# An antibody Fv against a Bacteroidota nucleotide modification associated domain-containing protein

## The starting design

The starting design was an antibody Fv set against a largely helical surface of a nucleotide modification associated domain-containing protein from Bacteroidota. All structures and changes in binding described here were computed, not measured.

Target sequence: MADKNHDYGEAWRSMSQESFVDLILMKLQRIRQILTNEGKTLISEGIDANYFDIINYAVFALILYPDKA

Starting design: VH: QVQLVESGGGLIQPGGSLRLSCAASGFTISSYFMSWVRQAPGKGLEWVSVIFWSGSTHYADSVKGRFTISRDNSKNTLYLQMNSLRAEDTAVYYCARLDLDVTELAYWGQGTLVTVSS VL: QSALTQPPSASGSPGQSVTISCTGTSSDIGYRGYVSWYQQHPGKAPKLMIYEVSRRPSGVPDRFSGSKSGNTASLTVSGLQAEDEADYYCSSGPNPDKFLVFGGGTKLTVL

Backbone model:
């Protein structure tokens, strides 16, 4: 069961696979920007929040769009 | 340089339809997540809809099935088609751009008022 | 109105510091969630003042600062000036359930 530890509603169930891909891409680009800007302060805290979001989006995408029936 | 200008607001009866436009300048609209946010008179901000880079969309539950966000990249313009309007849709509607480097709505238009009343 | 709870009003005299709270849950503001703050003057569009809990966009004075502890985020306005009188909204997101969630807003009055 994907991500039972999070207090999510049901709105993500209507999202397309492309929406999850774009959200993941946004988070990856944010991570790269933090790394490129040398992370003058709490870089590790900003990066792990983005990784956490990527994991959640990927799990939701796999729930809704598994390969083959 | 970045500018967002909403238009198309007005007075409409319940059950009616209205299309809002947001003309963008100073950037390419398809390169950003674009969002509509509304604010009922004297009330707070409410997210309405987003269109992603691919053109895929997501909606707040309160408008899902009635509102459609879209864009015309050749005109650099964002749209919100509003159908089956209700009194609770009365609000100022803002067009906003999500900036990657802040992952938030960094640029907003000045809004267009939609009034749904008999 | 929102899942994020803010006091409806706050006030301070010029030169003082005022803190506005924004309380959510462990799934939004807790240690995993980003928080942003928007300022809105009457008749104007909101302006992003703080993002990612504590970062300031270019052009926002450093007397605006943000923090969080547990499920509560805080916006602090130090050296209060008359032009700081506005409505302030916290926000969390992007969120898989709702893309962005806003607090109910706090009217800041400069006395």
């Amino acid at each position: 069961m994907a991500d039972k530890n999070h207090d999510y509603g049901e709105a993500w169930r209507s999202m397309s696979q492309e929406s999850f891909v774009d959200l993941i891409l946004m988070k990856l680009q944010r991570i790269r920007q933090i790394l490129t800007n040398e992370g003058k302060t709490l870089i590790s805290e900003g990066i792990d929040a983005n990784y956490f979001d990527i994991i959640n989006y990927a799990v939701f995408a796999l729930i809704l769009y598994p390969d083959k029936a | 340089q970045v500018q967002l200008v909403e238009s198309g607001g007005g007075l409409i009866q319940p059950g009616g339809s209205l299309r809002l436009s947001c003309a963008a300048s100073g950037f390419t609209i398809s390169s950003y997540f674009m969002s509509w946010v509304r604010q009922a008179p004297g009330k707070g901000l409410e997210w309405v809809s987003v269109i992603f880079w691919s053109g895929s969309t997501h909606y707040a539950d309160s408008v899902k099935g009635r509102f459609t966000i879209s864009r015309d990249n050749s005109k650099n313009t964002l749209y919100l088609q509003m159908n089956s309007l209700r009194a609770e849709d009365t609000a100022v509607y803002y067009c906003a751009r999500l900036d990657l480097d802040v992952t938030e709505l960094a640029y907003w238009g000045q809004g267009t008022l939609v009034t749904v009343s008999s | 109105q929102s899942a994020l709870t803010q006091p409806p009003s706050a006030s301070g005299s010029p030169g003082q510091s005022v803190t506005i709270s924004c309380t959510g849950t462990s799934s939004d503001i807790g240690y995993r969630g980003y928080v942003s703050w928007y300022q809105q003057h009457p008749g104007k569009a909101p302006k992003l003042m703080i993002y990612e809990v504590s970062r300031r966009p270019s052009g926002v004075p450093d007397r605006f600062s943000g923090s969080k502890s547990g499920n509560t985020a805080s916006l602090t306005v130090s050296g209060l000036q008359a032009e700081d009188e506005a409505d302030y909204y916290c926000s969390s997101g992007p969120n898989p359930d709702k893309f962005l969630v806003f607090g109910g807003g706090t009217k800041l009055t400069v006395l």

Binder residues carry H: or L: for the heavy or light chain, target residues have no prefix, and numbering is sequential along each chain.

H:Phe33, H:Phe52 and H:Trp53 covered the helix running through Ser19, Asp22, Leu23 and Met26, while H:Ser54 hydrogen-bonded to Asp22. CDR-H3 reached Gln29 and Arg30, and L:Glu52 formed a salt bridge with Arg30. CDR-L3 lay against Tyr8, Leu23, Met26 and Tyr57. Each design was built on, and compared with, the best one so far, called the reference.

## CDR-H2 and the surrounding loops

Next to the reference, the H:S56Q/H:H58M variant was predicted to bind far worse. In CDR-H2, H:Ser56 had hydrogen-bonded to Ser19, and H:His58 had rested on Ala11 and Met15. The longer glutamine may not have fitted the serine's place, but no reliable complex emerged to show this.

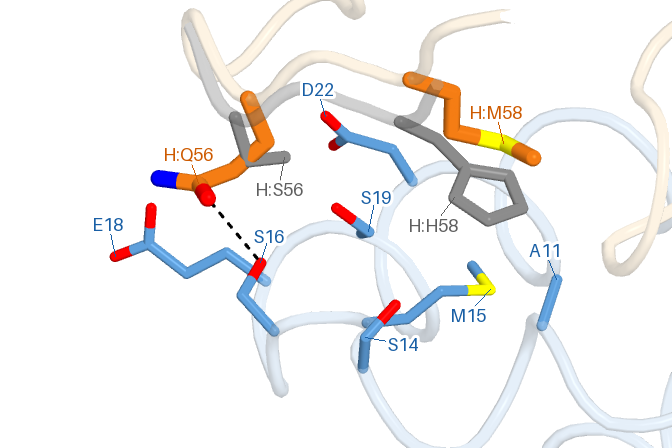
H:S56Q/H:H58M near Ala11, Met15 and Ser19, with old side chains gray, new ones orange and target residues blue. Only one of the repeated predictions is pictured each time, with dashes for its possible hydrogen bonds; the description keeps to bonds found in a majority of the models.

H:F33I/L:S27K seemed to strongly disfavor complex formation in the model. H:Phe33 of CDR-H1 had packed against Asp22 and Met26, and L:Ser27 of CDR-L1 against Asp7. The variant's placement was uncertain, though isoleucine plausibly covered the helix less well than a flat ring.

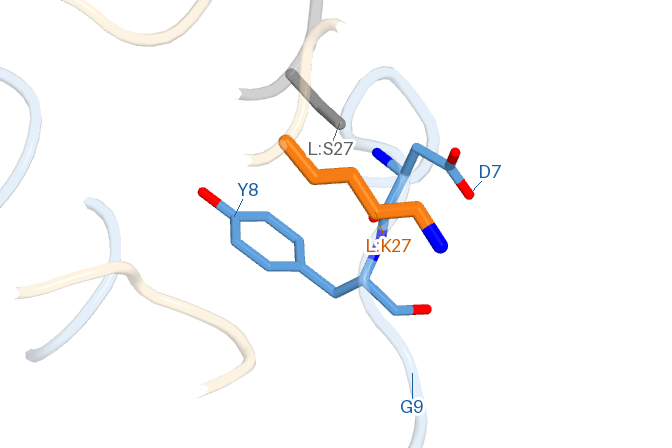
L:S27K near Asp7, Tyr8 and Gly9, with the variant overlaid on the reference pose.

H:H58W/H:L100Y was predicted to be detrimental to binding. Large rings replaced the histidine beside Ala11 and Met15 and the CDR-H3 leucine against Met26 and Gln29. Crowding was a possible cause, but the model settled on no clear arrangement.

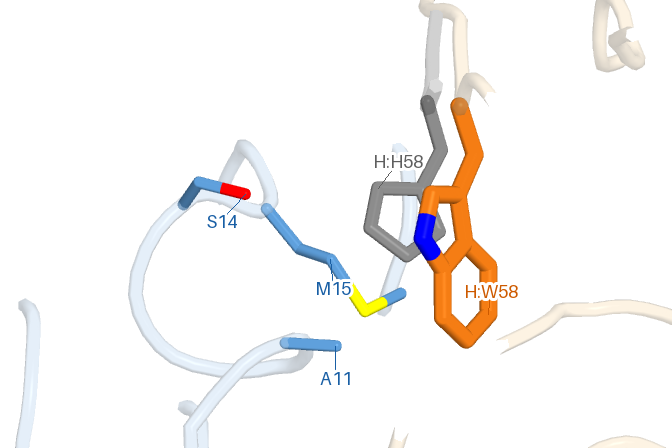
H:H58W beside Ala11, Ser14 and Met15.

H:S54F/L:Y51F sent predicted binding far down. H:Ser54 had held Asp22 through both backbone and side chain, whereas framework residue L:Tyr51 had only grazed Arg30. With no dependable pose to inspect, the likelier explanation was that phenylalanine could not replace the serine hydroxyl next to a carboxylate.

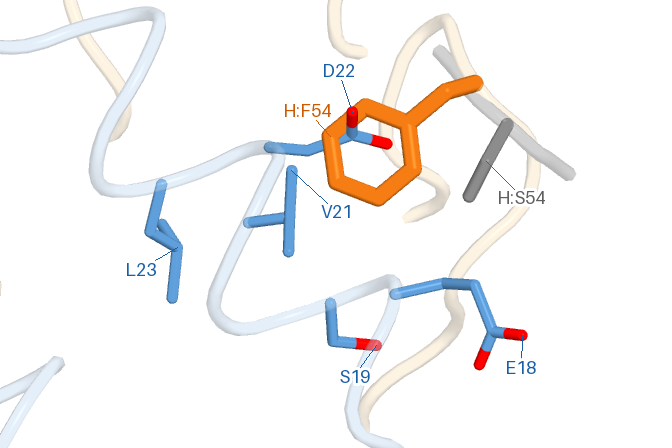
H:S54F near Glu18, Ser19 and Asp22, with the variant overlaid on the reference pose.

## CDR-H3 and CDR-L3

Under H:T103Q/L:D97P, computed binding stayed about the same. H:Thr103 had scarcely reached Arg30; glutamine lay against it and hydrogen-bonded to Lys27 and Asn50. Proline at L:97 touched Ala11 but gave up the aspartate's packing on Tyr8 and Gly9 and its bonds to the Gly9 and Ala11 backbone. Gains and losses may have cancelled, and the starting design remained the reference.

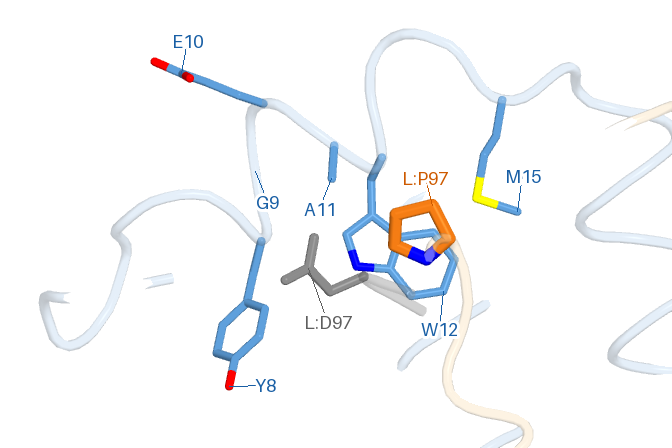
L:D97P near Tyr8, Gly9 and Ala11.

## The aromatic residues around Asp22 and Leu23

With H:F33Y/H:H58V/L:F99L in place, the binder was predicted to fall far short of the reference. The substitutions added a hydroxyl near Asp22 and Met26, shortened the side chain by Met15, and removed the CDR-L3 ring lying on Leu23. The complex was too uncertain to separate their effects.

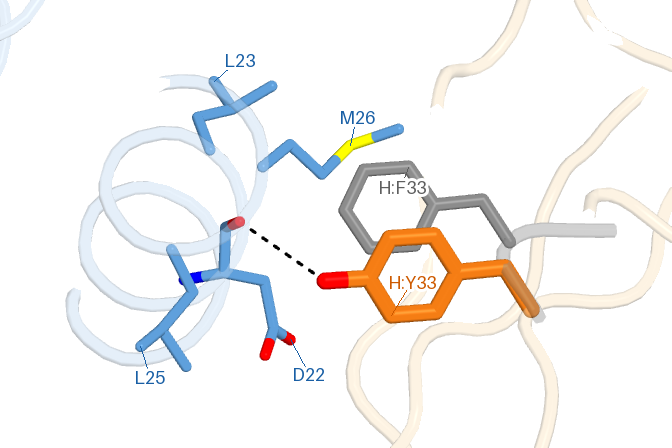
H:F33Y near Asp22, Leu23 and Met26.

The H:F33I/L:F99L variant was expected to bind far worse than the reference, again without a trustworthy pose. Both phenylalanines had covered the stretch from Asp22 to Met26. Smaller aliphatic groups may have left gaps there, although neither substitution was tested alone.

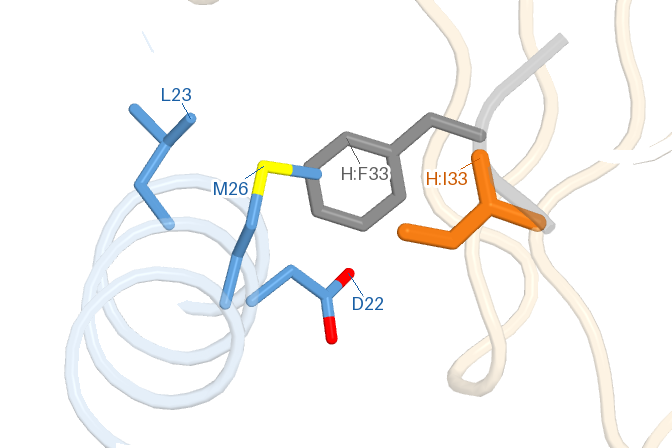
H:F33I near Asp22, Leu23 and Met26.

H:F52Y/H:W53Y seemed to favor the modelled complex and became the reference. H:Tyr52 kept the contacts with Ser19, Asp22 and Leu23. H:Tyr53 preserved the backbone bond to Asp22 and the packing on Asp22, Leu25 and Met26, and added a hydrogen bond to Gln29. Tyrosine probably suited a greasy patch with a polar rim.

The pose also shifted, bringing H:Leu98 onto Met26 and L:Pro96 onto Met15, while contacts with Ala11, Ser14 and the Ser19 backbone were lost. The new hydrogen bond therefore could not take sole credit.

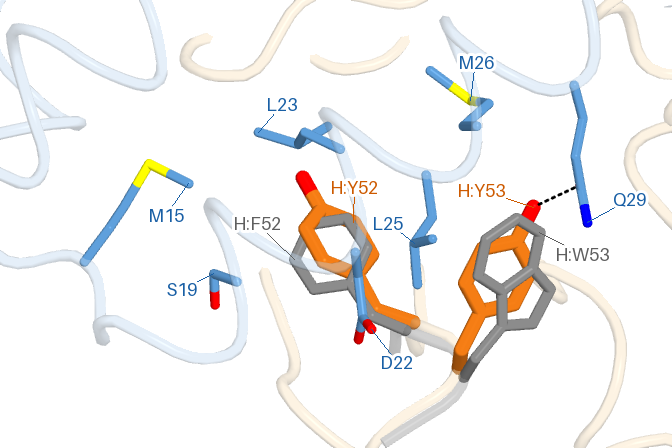
H:F52Y/H:W53Y along Ser19, Asp22, Leu23, Leu25, Met26 and Gln29.

## CDR-H2 and CDR-H3 along the helix

H:Y53V/H:S56A/L:S27Y was predicted to be highly detrimental to binding. Valine lacked the ring and hydroxyl that had reached Leu25, Met26 and Gln29, and alanine lacked the hydroxyl bonded to Ser16 and Ser19. Tyrosine added bulk near His6 and Asp7. Any of these could have contributed, since the binder could not be placed reliably.

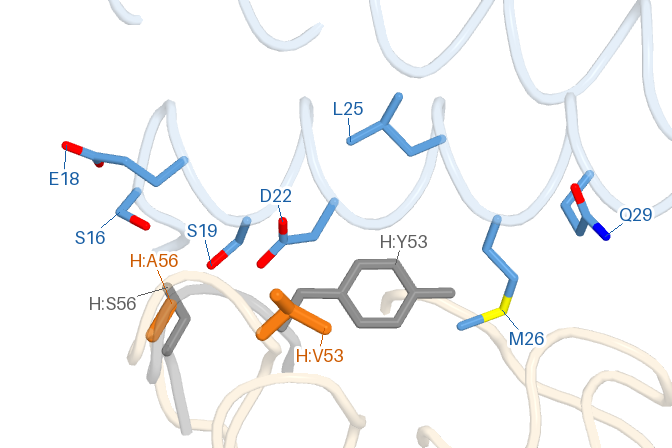
H:Y53V/H:S56A near Ser16, Ser19, Leu25, Met26 and Gln29.

H:S56N/H:H58F/H:T103N raised predicted binding, and all three substitutions were carried forward. H:Asn56 kept the hydrogen bond to Ser16 but let go of Ser19. H:Phe58 lay on Met15 as histidine had, presumably a better match for that nonpolar side chain. Threonine at H:103 had only packed against Met26; asparagine also bonded to its backbone and touched Arg30. Elsewhere, L:Asp97 lost contact with Tyr8.

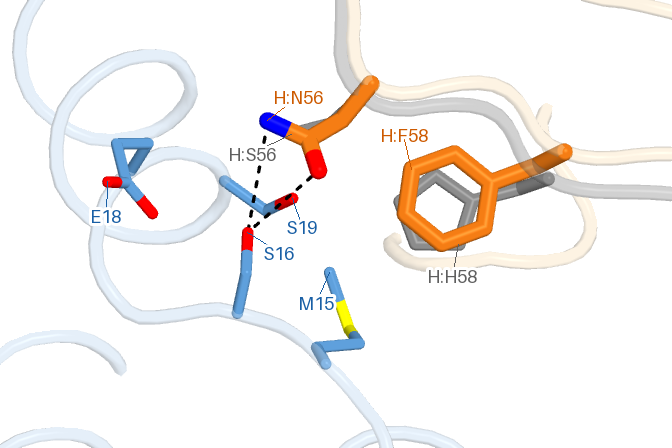
H:S56N/H:H58F beside Met15, Ser16 and Ser19.

After H:Y53L/H:N103Q, computed binding went down. H:Leu53 retained only the backbone bond to Asp22, losing the ring's packing and the bond to Gln29. H:Gln103 traded the Met26 backbone bond for bonds to Lys27 and Asn50, and a salt bridge between L:Arg55 and Glu38 disappeared. Since glutamine at H:103 had appeared earlier in a neutral design, the missing ring was the stronger suspect.

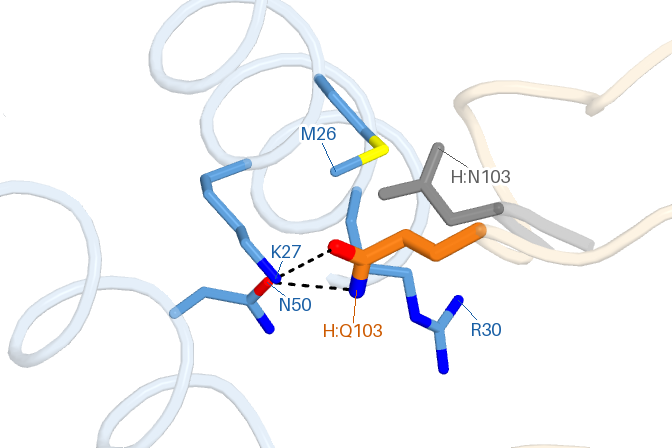
H:N103Q among Met26, Lys27, Arg30 and Asn50.

With H:L100S/H:V102I in place, the binder appeared to outbind the reference in the model, and replaced it. H:Leu100 had packed against Gln29, whereas serine only brushed Gln29 and Arg30. Isoleucine at H:102, like valine, hardly touched Arg30. These contacts did not explain the gain.

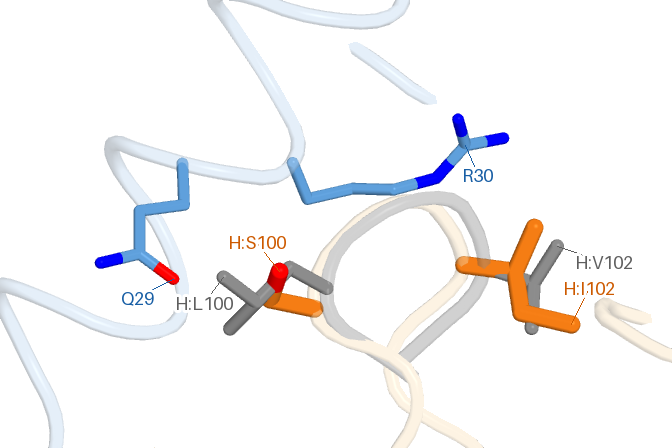
H:L100S/H:V102I near Gln29 and Arg30.

## The loops around Tyr8 and Met26

Next to the reference, the L:P96S/L:D97F variant was predicted to bind worse. L:Pro96 had nestled against Tyr8, Met15 and Tyr57, while serine merely skimmed His6. L:Phe97 reached well beyond the aspartate's contact with Ala11, into a hydrophobic patch including Tyr8, Trp12, Phe20, Leu23, Tyr57 and Phe60. That extensive packing evidently did not compensate, perhaps because the proline also shaped the loop.

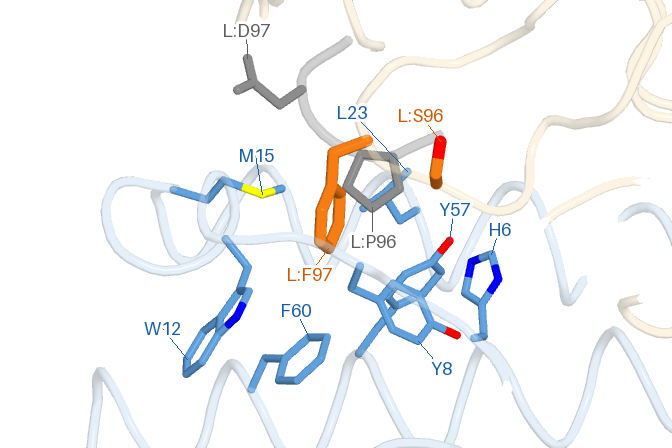
L:P96S/L:D97F near His6, Tyr8, Trp12, Tyr57 and Phe60.

H:L98G/H:I102D seemed to strongly disfavor the computed complex, and no credible pose was obtained. Glycine removed the side chain lying on Met26 and may have loosened CDR-H3. Aspartate put a charge where isoleucine had lightly touched Arg30, but any attraction was apparently insufficient.

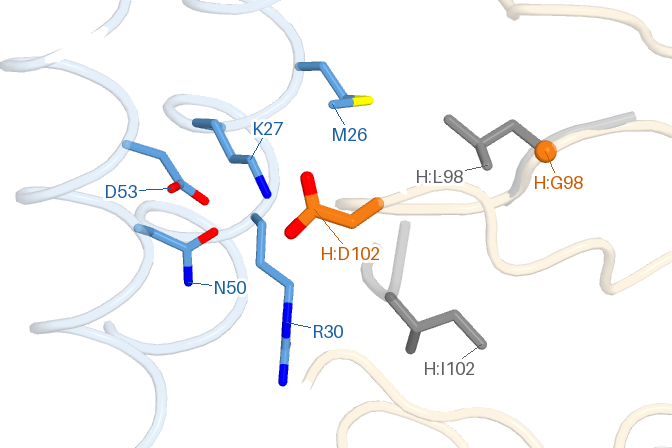
H:L98G/H:I102D near Met26, Lys27, Arg30 and Asp53, with the variant overlaid on the reference pose.

L:P94D/L:P96S was predicted to be very detrimental to binding. L:Pro94 had packed against Met26, but aspartate made no lasting contact. L:Ser96 only grazed Tyr8 and Ala11, and contacts from CDR-L1 rearranged. Both prolines probably supplied nonpolar surface and rigidity that the polar replacements lacked.

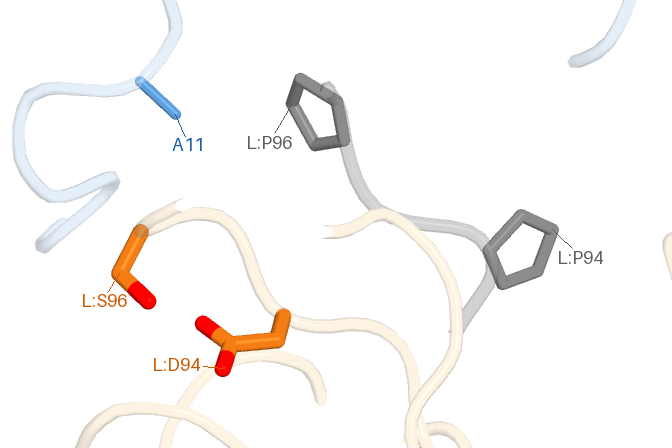
L:P94D/L:P96S with Ala11 drawn, and the reference binder overlaid on the new pose.

## The resulting interface

The best design carried H:F52Y/H:W53Y/H:S56N/H:H58F/H:L100S/H:V102I/H:T103N and an unchanged light chain. It was predicted to bind far better than the starting design, with moderate confidence in the modelled interface.

Final design: VH: QVQLVESGGGLIQPGGSLRLSCAASGFTISSYFMSWVRQAPGKGLEWVSVIYYSGNTFYADSVKGRFTISRDNSKNTLYLQMNSLRAEDTAVYYCARLDSDINELAYWGQGTLVTVSS VL: QSALTQPPSASGSPGQSVTISCTGTSSDIGYRGYVSWYQQHPGKAPKLMIYEVSRRPSGVPDRFSGSKSGNTASLTVSGLQAEDEADYYCSSGPNPDKFLVFGGGTKLTVL

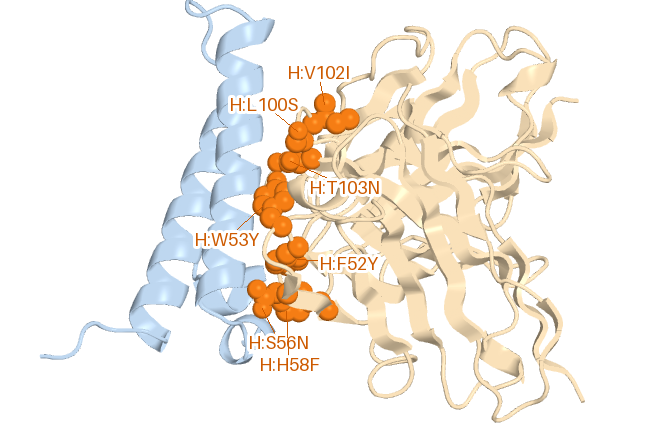
The final complex, with the target pale blue, the binder pale orange and side chains that differ from the start as orange spheres.

The predictions favored aromatic cover over the helix from Ser19 to Gln29: phenylalanine at H:33 and tyrosines at H:52 and H:53, the latter reaching Gln29. They favored short polar side chains at H:54, H:56 and H:103, bonding to Asp22, Ser16 and the Met26 backbone, and phenylalanine at H:58 against Met15. The best design also kept H:Leu98 and L:Pro94 on Met26, L:Pro96 by Tyr8 and Tyr57, and the salt bridges from L:Glu52, L:Arg55 and L:Arg32 to Arg30, Glu38 and Asp53.

The predictions argued against aliphatic replacements for the rings at H:33, H:53 and L:99, large rings at H:54 or H:100, and polar replacements for the CDR-L3 prolines. Because substitutions always came in groups, these preferences were inferred from combinations, and additional contacts alone did not guarantee better predicted binding.